Interviewer: The target is octanoyltransferase from Shewanella loihica: MPLKDTVLHIRHLGRQDYESVWHAMQEYTDNRDETSRDELWIVEHPPVFTQGQAGKSEHILNPGDIPVIQVDRGGQVTYHGPGQLVAYPLLDIKRLKIGVRQLVTDIEQSIVKMLALYGIEAYPKADAPGVYVEERKIASLGLRIRKGCSFHGLALNVDMDMSPFQRINPCGYAGLEMAQCKPLKGPQSVEEAGEKLIQTFSQELGYQHLEHHQGLTD

The starting nanobody, numbered sequentially along its chain, is: DVQLVESGGGLVQPGGSLRLSCAASGFTFSSYFMGWFRQAPGKEREFIGTIEGSGSDSWYAVSEKGRFTISRDNSKNTLYLQMNSLRPEDTAVYYCAREPNPDSDDFGEYWGQGTLVTVSS

Predicted structure:
Amino acid sequence: MPLKDTVLHIRHLGRQDYESVWHAMQEYTDNRDETSRDELWIVEHPPVFTQGQAGKSEHILNPGDIPVIQVDRGGQVTYHGPGQLVAYPLLDIKRLKIGVRQLVTDIEQSIVKMLALYGIEAYPKADAPGVYVEERKIASLGLRIRKGCSFHGLALNVDMDMSPFQRINPCGYAGLEMAQCKPLKGPQSVEEAGEKLIQTFSQELGYQHLEHHQGLTD
Amino acid sequence: DVQLVESGGGLVQPGGSLRLSCAASGFTFSSYFMGWFRQAPGKEREFIGTIEGSGSDSWYAVSEKGRFTISRDNSKNTLYLQMNSLRPEDTAVYYCAREPNPDSDDFGEYWGQGTLVTVSS
């Protein structure tokens, strides 16, 4: 179907357990076909470290009481917690008629353009997925593509406890500095950041029609 | 070292056909989606289409009108672009590219040097 007629379904999940949302993404991706919707899931997670398929245990330094979950996402270890906006694009890139590089670029540019609304000069890096401000990583990107359909996604640091990032080498890099939106006069809450990201994401990907849903059920 | 070498370009008359090849080396070819792009004089590089690692599925840019077909032969580490019903506006340098592989956290940009296709009488 032409992209301008395709609806992007936004699901507002609130604060949800990581594993339950992860398994829901797997189920959606495994069961979808050409008639299935493109969806963007907006969520926060309780504290959790996730280890991607490229992850090495040496980059988990001191997890403490925060659970560590081995996942099927690409990439290395990362952290999710309250005050971090997590967005999962479940998109059929065959329907979008784009390649994988363009999908990654569009996601990164959606974040860059959203931060620009606040006067924050952010940028992607060619060899390190994510979005950076003054050499600090403000958003992480970890995707998986199965049969041309994406799952997993992005995590934007908004107003969160940043100390758990010191318990790991994020993306496998010792000494990587992380940033977040609120101290930079960006979005002040996950809700505000989510609203702005939905706008720039839909514009960047070319969706002209949005439907909003609460939770995973219609 | 990742290397992508395009070949098969040349001068062809309007309405003609041409098959481009891209020889790949330095990586596990079947593990990566591959793409074709082109750049006409004075224009930005344009996406043509992508094919998944196994070769079982391919898809094309919105502007593509069904004249081009992407295929691959994983036993020969070679990507192909079959172009039919060529028009003067198809004149461009054609590039093959290795798509990022998010599953293996590989986001590097790898392009061939390109092969020139000129469509004119």

All structures and binding effects discussed here are computed predictions, not laboratory measurements.

The first variant is W59E/D105H. Binder W59, in CDR2, lies against target I93, K94 and K97 and hydrogen-bonds to the I98 backbone. Binder D105, in CDR3, touches target G75. Would you estimate that the pair improves, impairs or maintains binding?

Designer: It likely impairs binding severely, so the starting design remains the incumbent. No reliable binding arrangement emerges, which leaves no new contacts to interpret. Losing the broad tryptophan ring is a plausible cause, but the two substitutions cannot be separated.

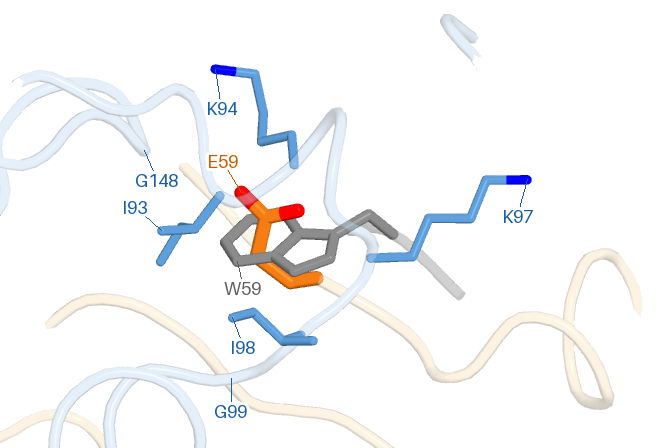
W59E is shown near target I93, K94, K97 and I98, with the old side chain gray, the new one orange and target residues blue. Throughout, dashed lines are the polar contacts of just the one model drawn; the text counts only contacts that most of the models share.

Interviewer: Binder P100, in CDR3, rests on target V100 and R101. Is binding lost with P100D?

Designer: Predicted binding declines, so proline stays. The binder settles differently, with D100 forming a salt bridge to target R144 and a backbone-to-backbone hydrogen bond with I145. Proline's rigidity may support a loop shape worth more than those polar contacts.

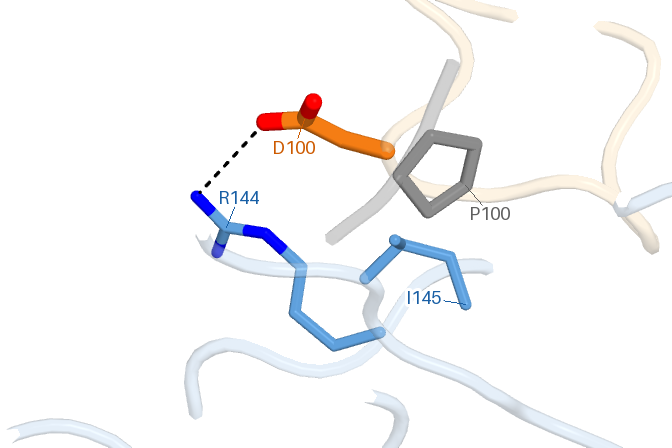
P100D is shown beside target R144 and I145, with the old binder laid onto the new pose.

Interviewer: Binder E109, also in CDR3, leans on target R101. If we introduce E109L, should we expect improvement?

Designer: Yes, improvement is expected, and this becomes the incumbent. Leucine still meets target R101, perhaps suiting the hydrocarbon stretch of that arginine. Elsewhere, binder D57 trades its salt bridge with target K94 for simple contact, binder D105 reaches target A54, and binder G108 loses its backbone hydrogen bond to R101.

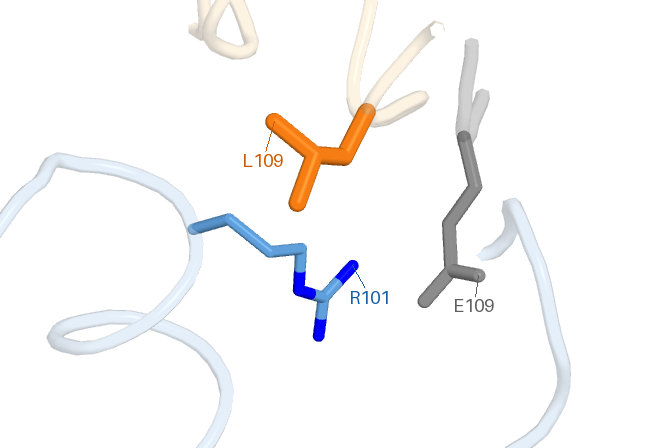
E109L is shown beside target R101.

Interviewer: Binder F33, in CDR1, sits against target V100 and I145. F33D: keep or toss?

Designer: Either, as predicted binding is about the same, and the incumbent stands. Aspartate only grazes target V100. However, binder E52 gains contact with target K147 and a hydrogen bond to the G148 backbone, and binder D57 regains its salt bridge. These gains may offset the missing ring.

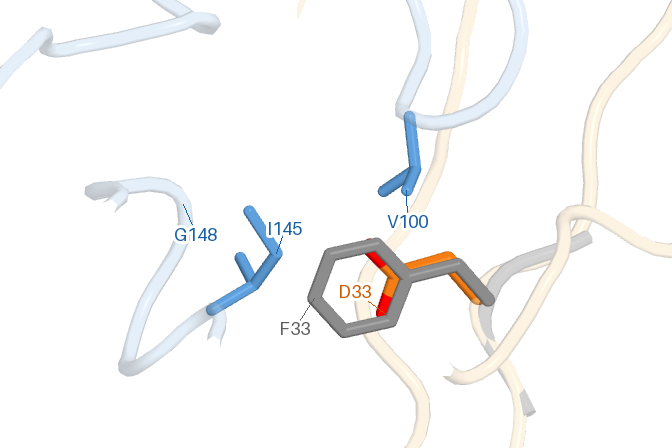
F33D is shown with target V100, I145 and G148.

Interviewer: What is the expected outcome of W59Y, which replaces the tryptophan contacting target I93, K94, K97 and I98?

Designer: Probably greatly diminished binding, so tryptophan stays. Tyrosine sits instead by target K147 and G148, hydrogen-bonding to the latter's backbone, while binder P102 leaves target V100 and L143. An aromatic ring alone seems insufficient here: the indole's size and hydrogen-bond geometry may hold the binder in position.

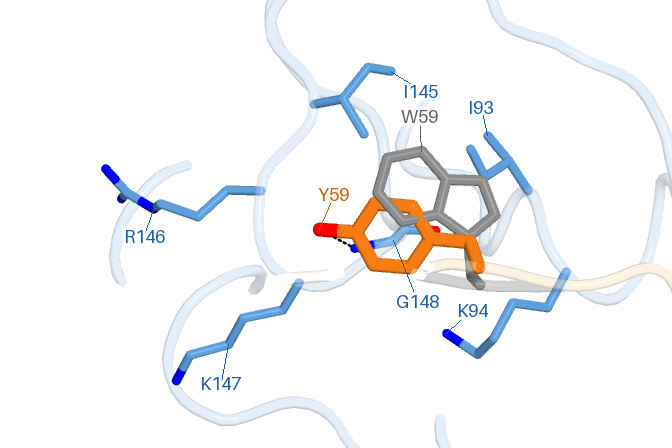
W59Y is shown with target I93, K94, K147 and G148, with the old binder superimposed on the new pose.

Interviewer: F33N replaces the binder ring that meets target V100 and I145. Does it improve, impair or maintain binding?

Designer: It likely impairs binding and is not carried forward. Asparagine scarcely reaches target V100, and binder P102 loses contact with target L143 and I145. Like aspartate, it gives up the ring's hydrophobic surface, but the extra binder E52 contacts do not appear, which may explain the difference.

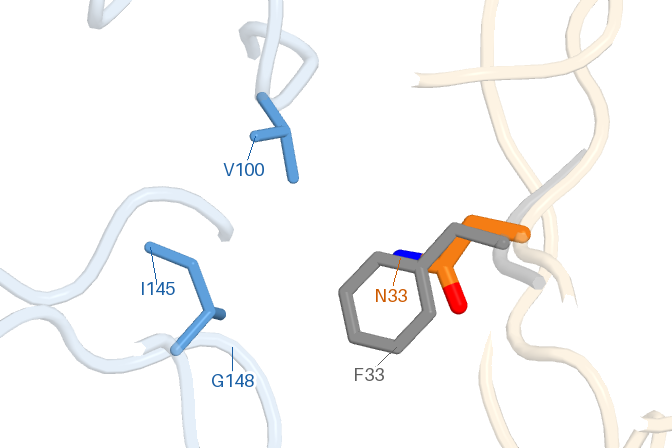
F33N is shown with target V100, I145 and G148.

Interviewer: In CDR3, binder P102 touches target V100, L143 and I145, while binder G108 has no consistent partner. Is binding lost with P102L/G108Q?

Designer: No, a gain is predicted, and both substitutions join E109L in the incumbent. L102 keeps proline's partners and adds target V104, while Q108 just brushes target D127. Binder D105 loses touch with target A54 and G75. Leucine may fill the hydrophobic patch more fully, although neither substitution can be credited alone.

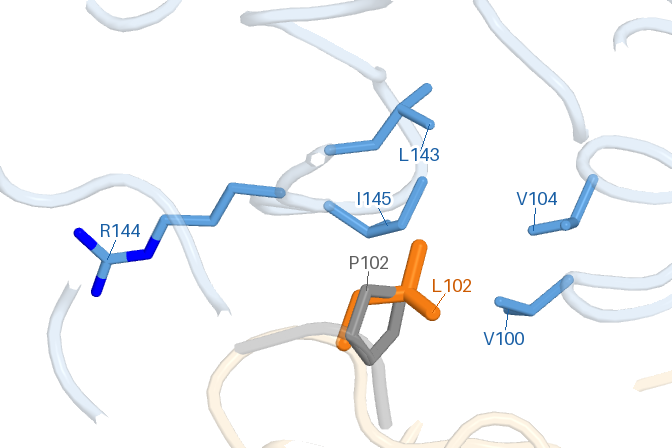
P102L is shown among target V100, V104, L143, R144 and I145.

Interviewer: Binder L109 lies along target R101. If we restore glutamate with L109E, should we expect improvement?

Designer: No, expect a decline, so leucine stays. Glutamate still touches R101 but sits near target D127, where like charges probably repel. Binder L102 also loses target V104, and binder E99 loses its hydrogen bond to the target V100 backbone. The salt bridge from binder D57 to target K94 returns, apparently without compensating.

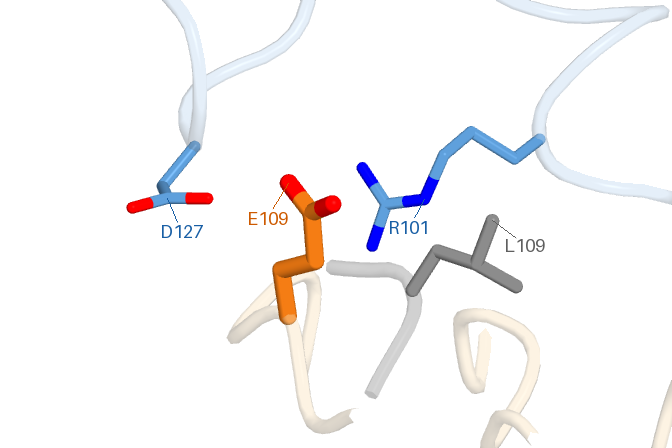
L109E is shown with target R101 and D127.

Interviewer: Binder W59 covers the target patch around I93 and K97, and binder D103, in CDR3, forms a salt bridge with target R144. W59D/D103N: keep or toss?

Designer: Toss, because predicted binding worsens sharply. Of tryptophan's partners, D59 retains only target K94. Neutral N103 loses the salt bridge, instead touching target Q53 and making a backbone-to-backbone hydrogen bond with A54. The result fits the other tryptophan replacements, but the share due to D103N is unknown.

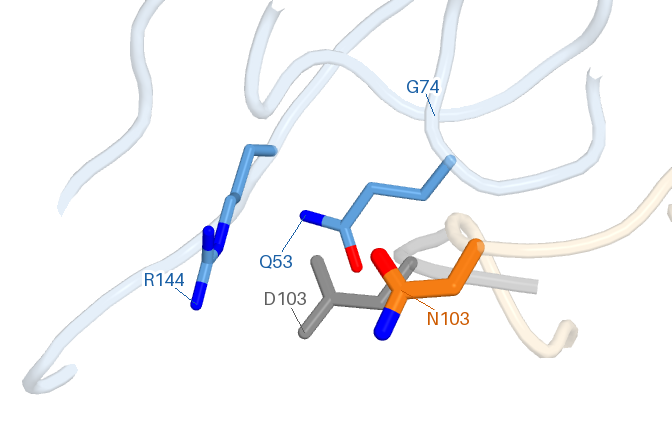
D103N is shown with target Q53, G74 and R144.

Interviewer: Binder F33 still rests against target V100 and I145. What is the expected outcome of F33Y?

Designer: Probably slightly improved binding, making this the incumbent. Tyrosine preserves both contacts and reaches target G148, hydrogen-bonding to its backbone. The likely benefit is that it adds a hydroxyl while retaining the ring that aspartate and asparagine lack.

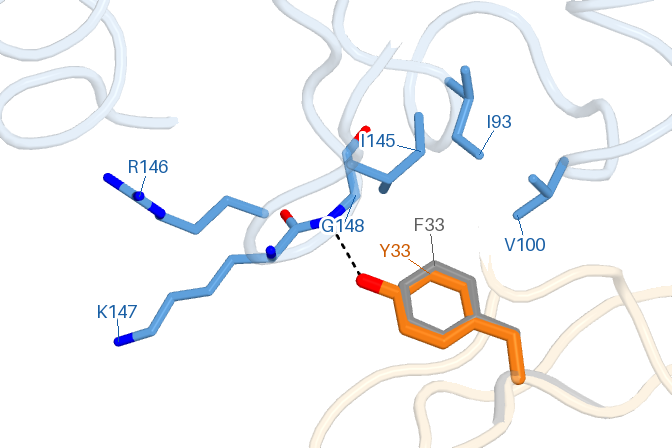
F33Y is shown with target V100, I145, K147 and G148.

Interviewer: Binder Q108 skims target A126 and D127, and binder L109 contacts target R101. What is your estimate for Q108G/L109E: improved, impaired or maintained binding?

Designer: Likely impaired, so the incumbent stands. G108 regains its backbone hydrogen bond to target R101, and E109 still touches that arginine. However, binder F107 loses target V104, and binder D105 loses a hydrogen bond to target Q76. The decline agrees with L109E alone, so it does not establish that glutamine matters.

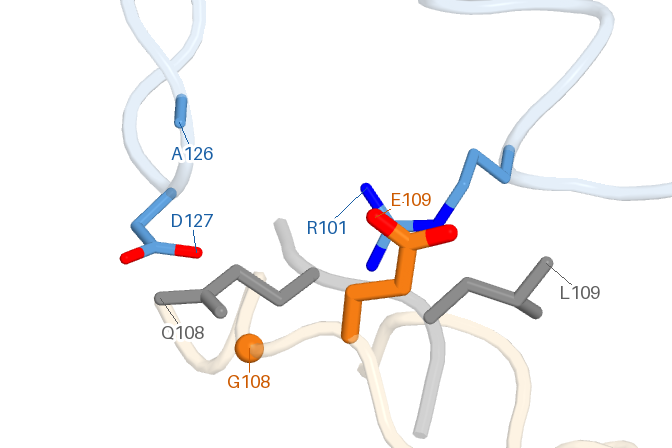
Q108G/L109E is shown with target R101, A126 and D127.

Interviewer: Binder S104, in CDR3, makes only glancing contact with target G75. Is binding lost with S104Y?

Designer: No, it is predicted to be roughly preserved, and serine stays. Tyrosine finds no lasting partner on the target, and neighboring contacts shift without a net benefit. This position probably contributes little directly.

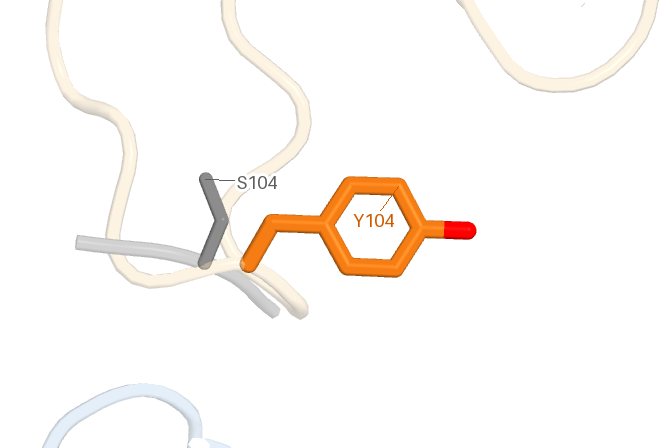
S104Y is shown with no target residue close enough to be drawn.

Interviewer: Binder E52, in CDR2, touches target K147. If we introduce E52D, should we expect improvement?

Designer: No, expect no meaningful change, so glutamate remains. The shorter aspartate has no consistent target contact. That suggests the K147 contact is dispensable in this design, or is balanced by small gains such as binder D103 settling against target R144.

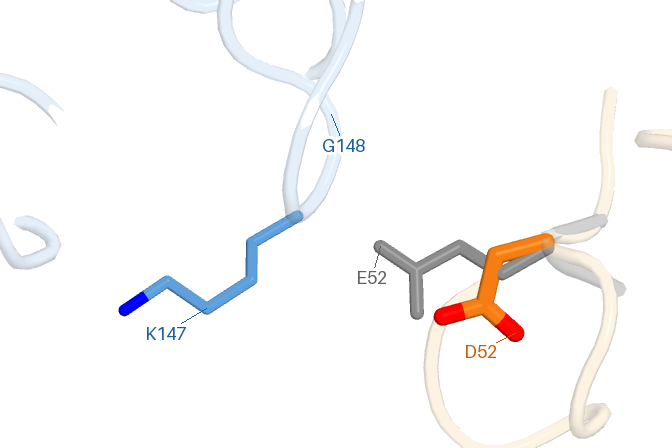
E52D is shown with target K147 and G148.

Interviewer: Binder D105 hydrogen-bonds to target Q76. Binder F107, also in CDR3, lies against target V104 and P129, and its backbone hydrogen-bonds to R101. D105N/F107Y: keep or toss?

Designer: Either, since predicted binding is essentially unaffected, and the incumbent stays. N105 exchanges the Q76 bond for contact with target G75. Y107 retains phenylalanine's contacts and adds a hydrogen bond to the target L143 backbone, while binder L102 loses target I145 and gains R144. The gains and losses may cancel.

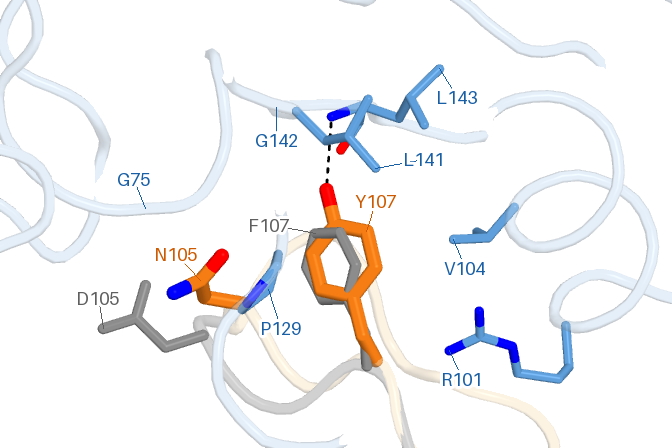
D105N/F107Y is shown with target G75, R101, V104, P129 and L143.

Interviewer: Which design is best overall?

Designer: The one carrying F33Y/P102L/G108Q/E109L. It is predicted to bind far better than the starting design, and its interface is modelled with confidence. Its sequence is: DVQLVESGGGLVQPGGSLRLSCAASGFTFSSYYMGWFRQAPGKEREFIGTIEGSGSDSWYAVSEKGRFTISRDNSKNTLYLQMNSLRPEDTAVYYCAREPNLDSDDFQLYWGQGTLVTVSS

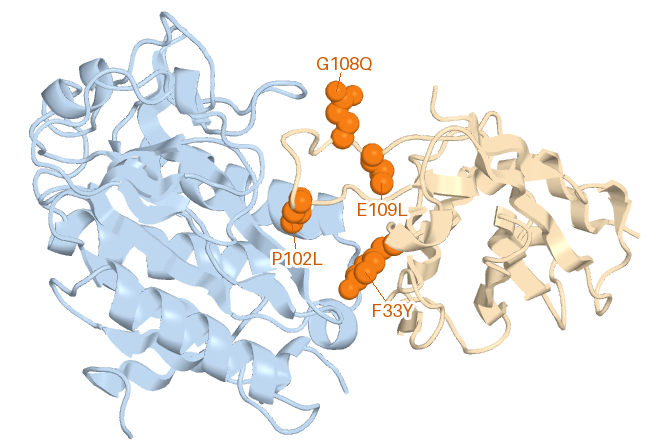
The final complex is shown with the target pale blue, the binder pale orange and the side chains that differ from the start as orange spheres.

Interviewer: What does this target want from a binder?

Designer: The predictions favor tryptophan at binder position 59, against target I93, K94 and K97 and bonded to the I98 backbone. They also favor hydrophobic cover for target V100, V104, L143 and I145. Binder L102 supplies much of it, though its gain appears only together with Q108, and binder Y33 adds a ring that can also bond to the target G148 backbone. Beside target R101, they prefer proline to aspartate at binder position 100 and leucine to glutamate at 109. Binder E99 and F107 also engage that region, and binder D103 pairs with target R144, but their individual importance is not isolated.

The predictions argue against replacing binder W59, even with tyrosine, against asparagine at 33, and against negative charge at 109 near target D127. Binder positions 52 and 104 tolerate the substitutions tried. A new hydrogen bond or salt bridge does not by itself ensure better predicted binding, and looks most useful when the existing hydrophobic contacts survive.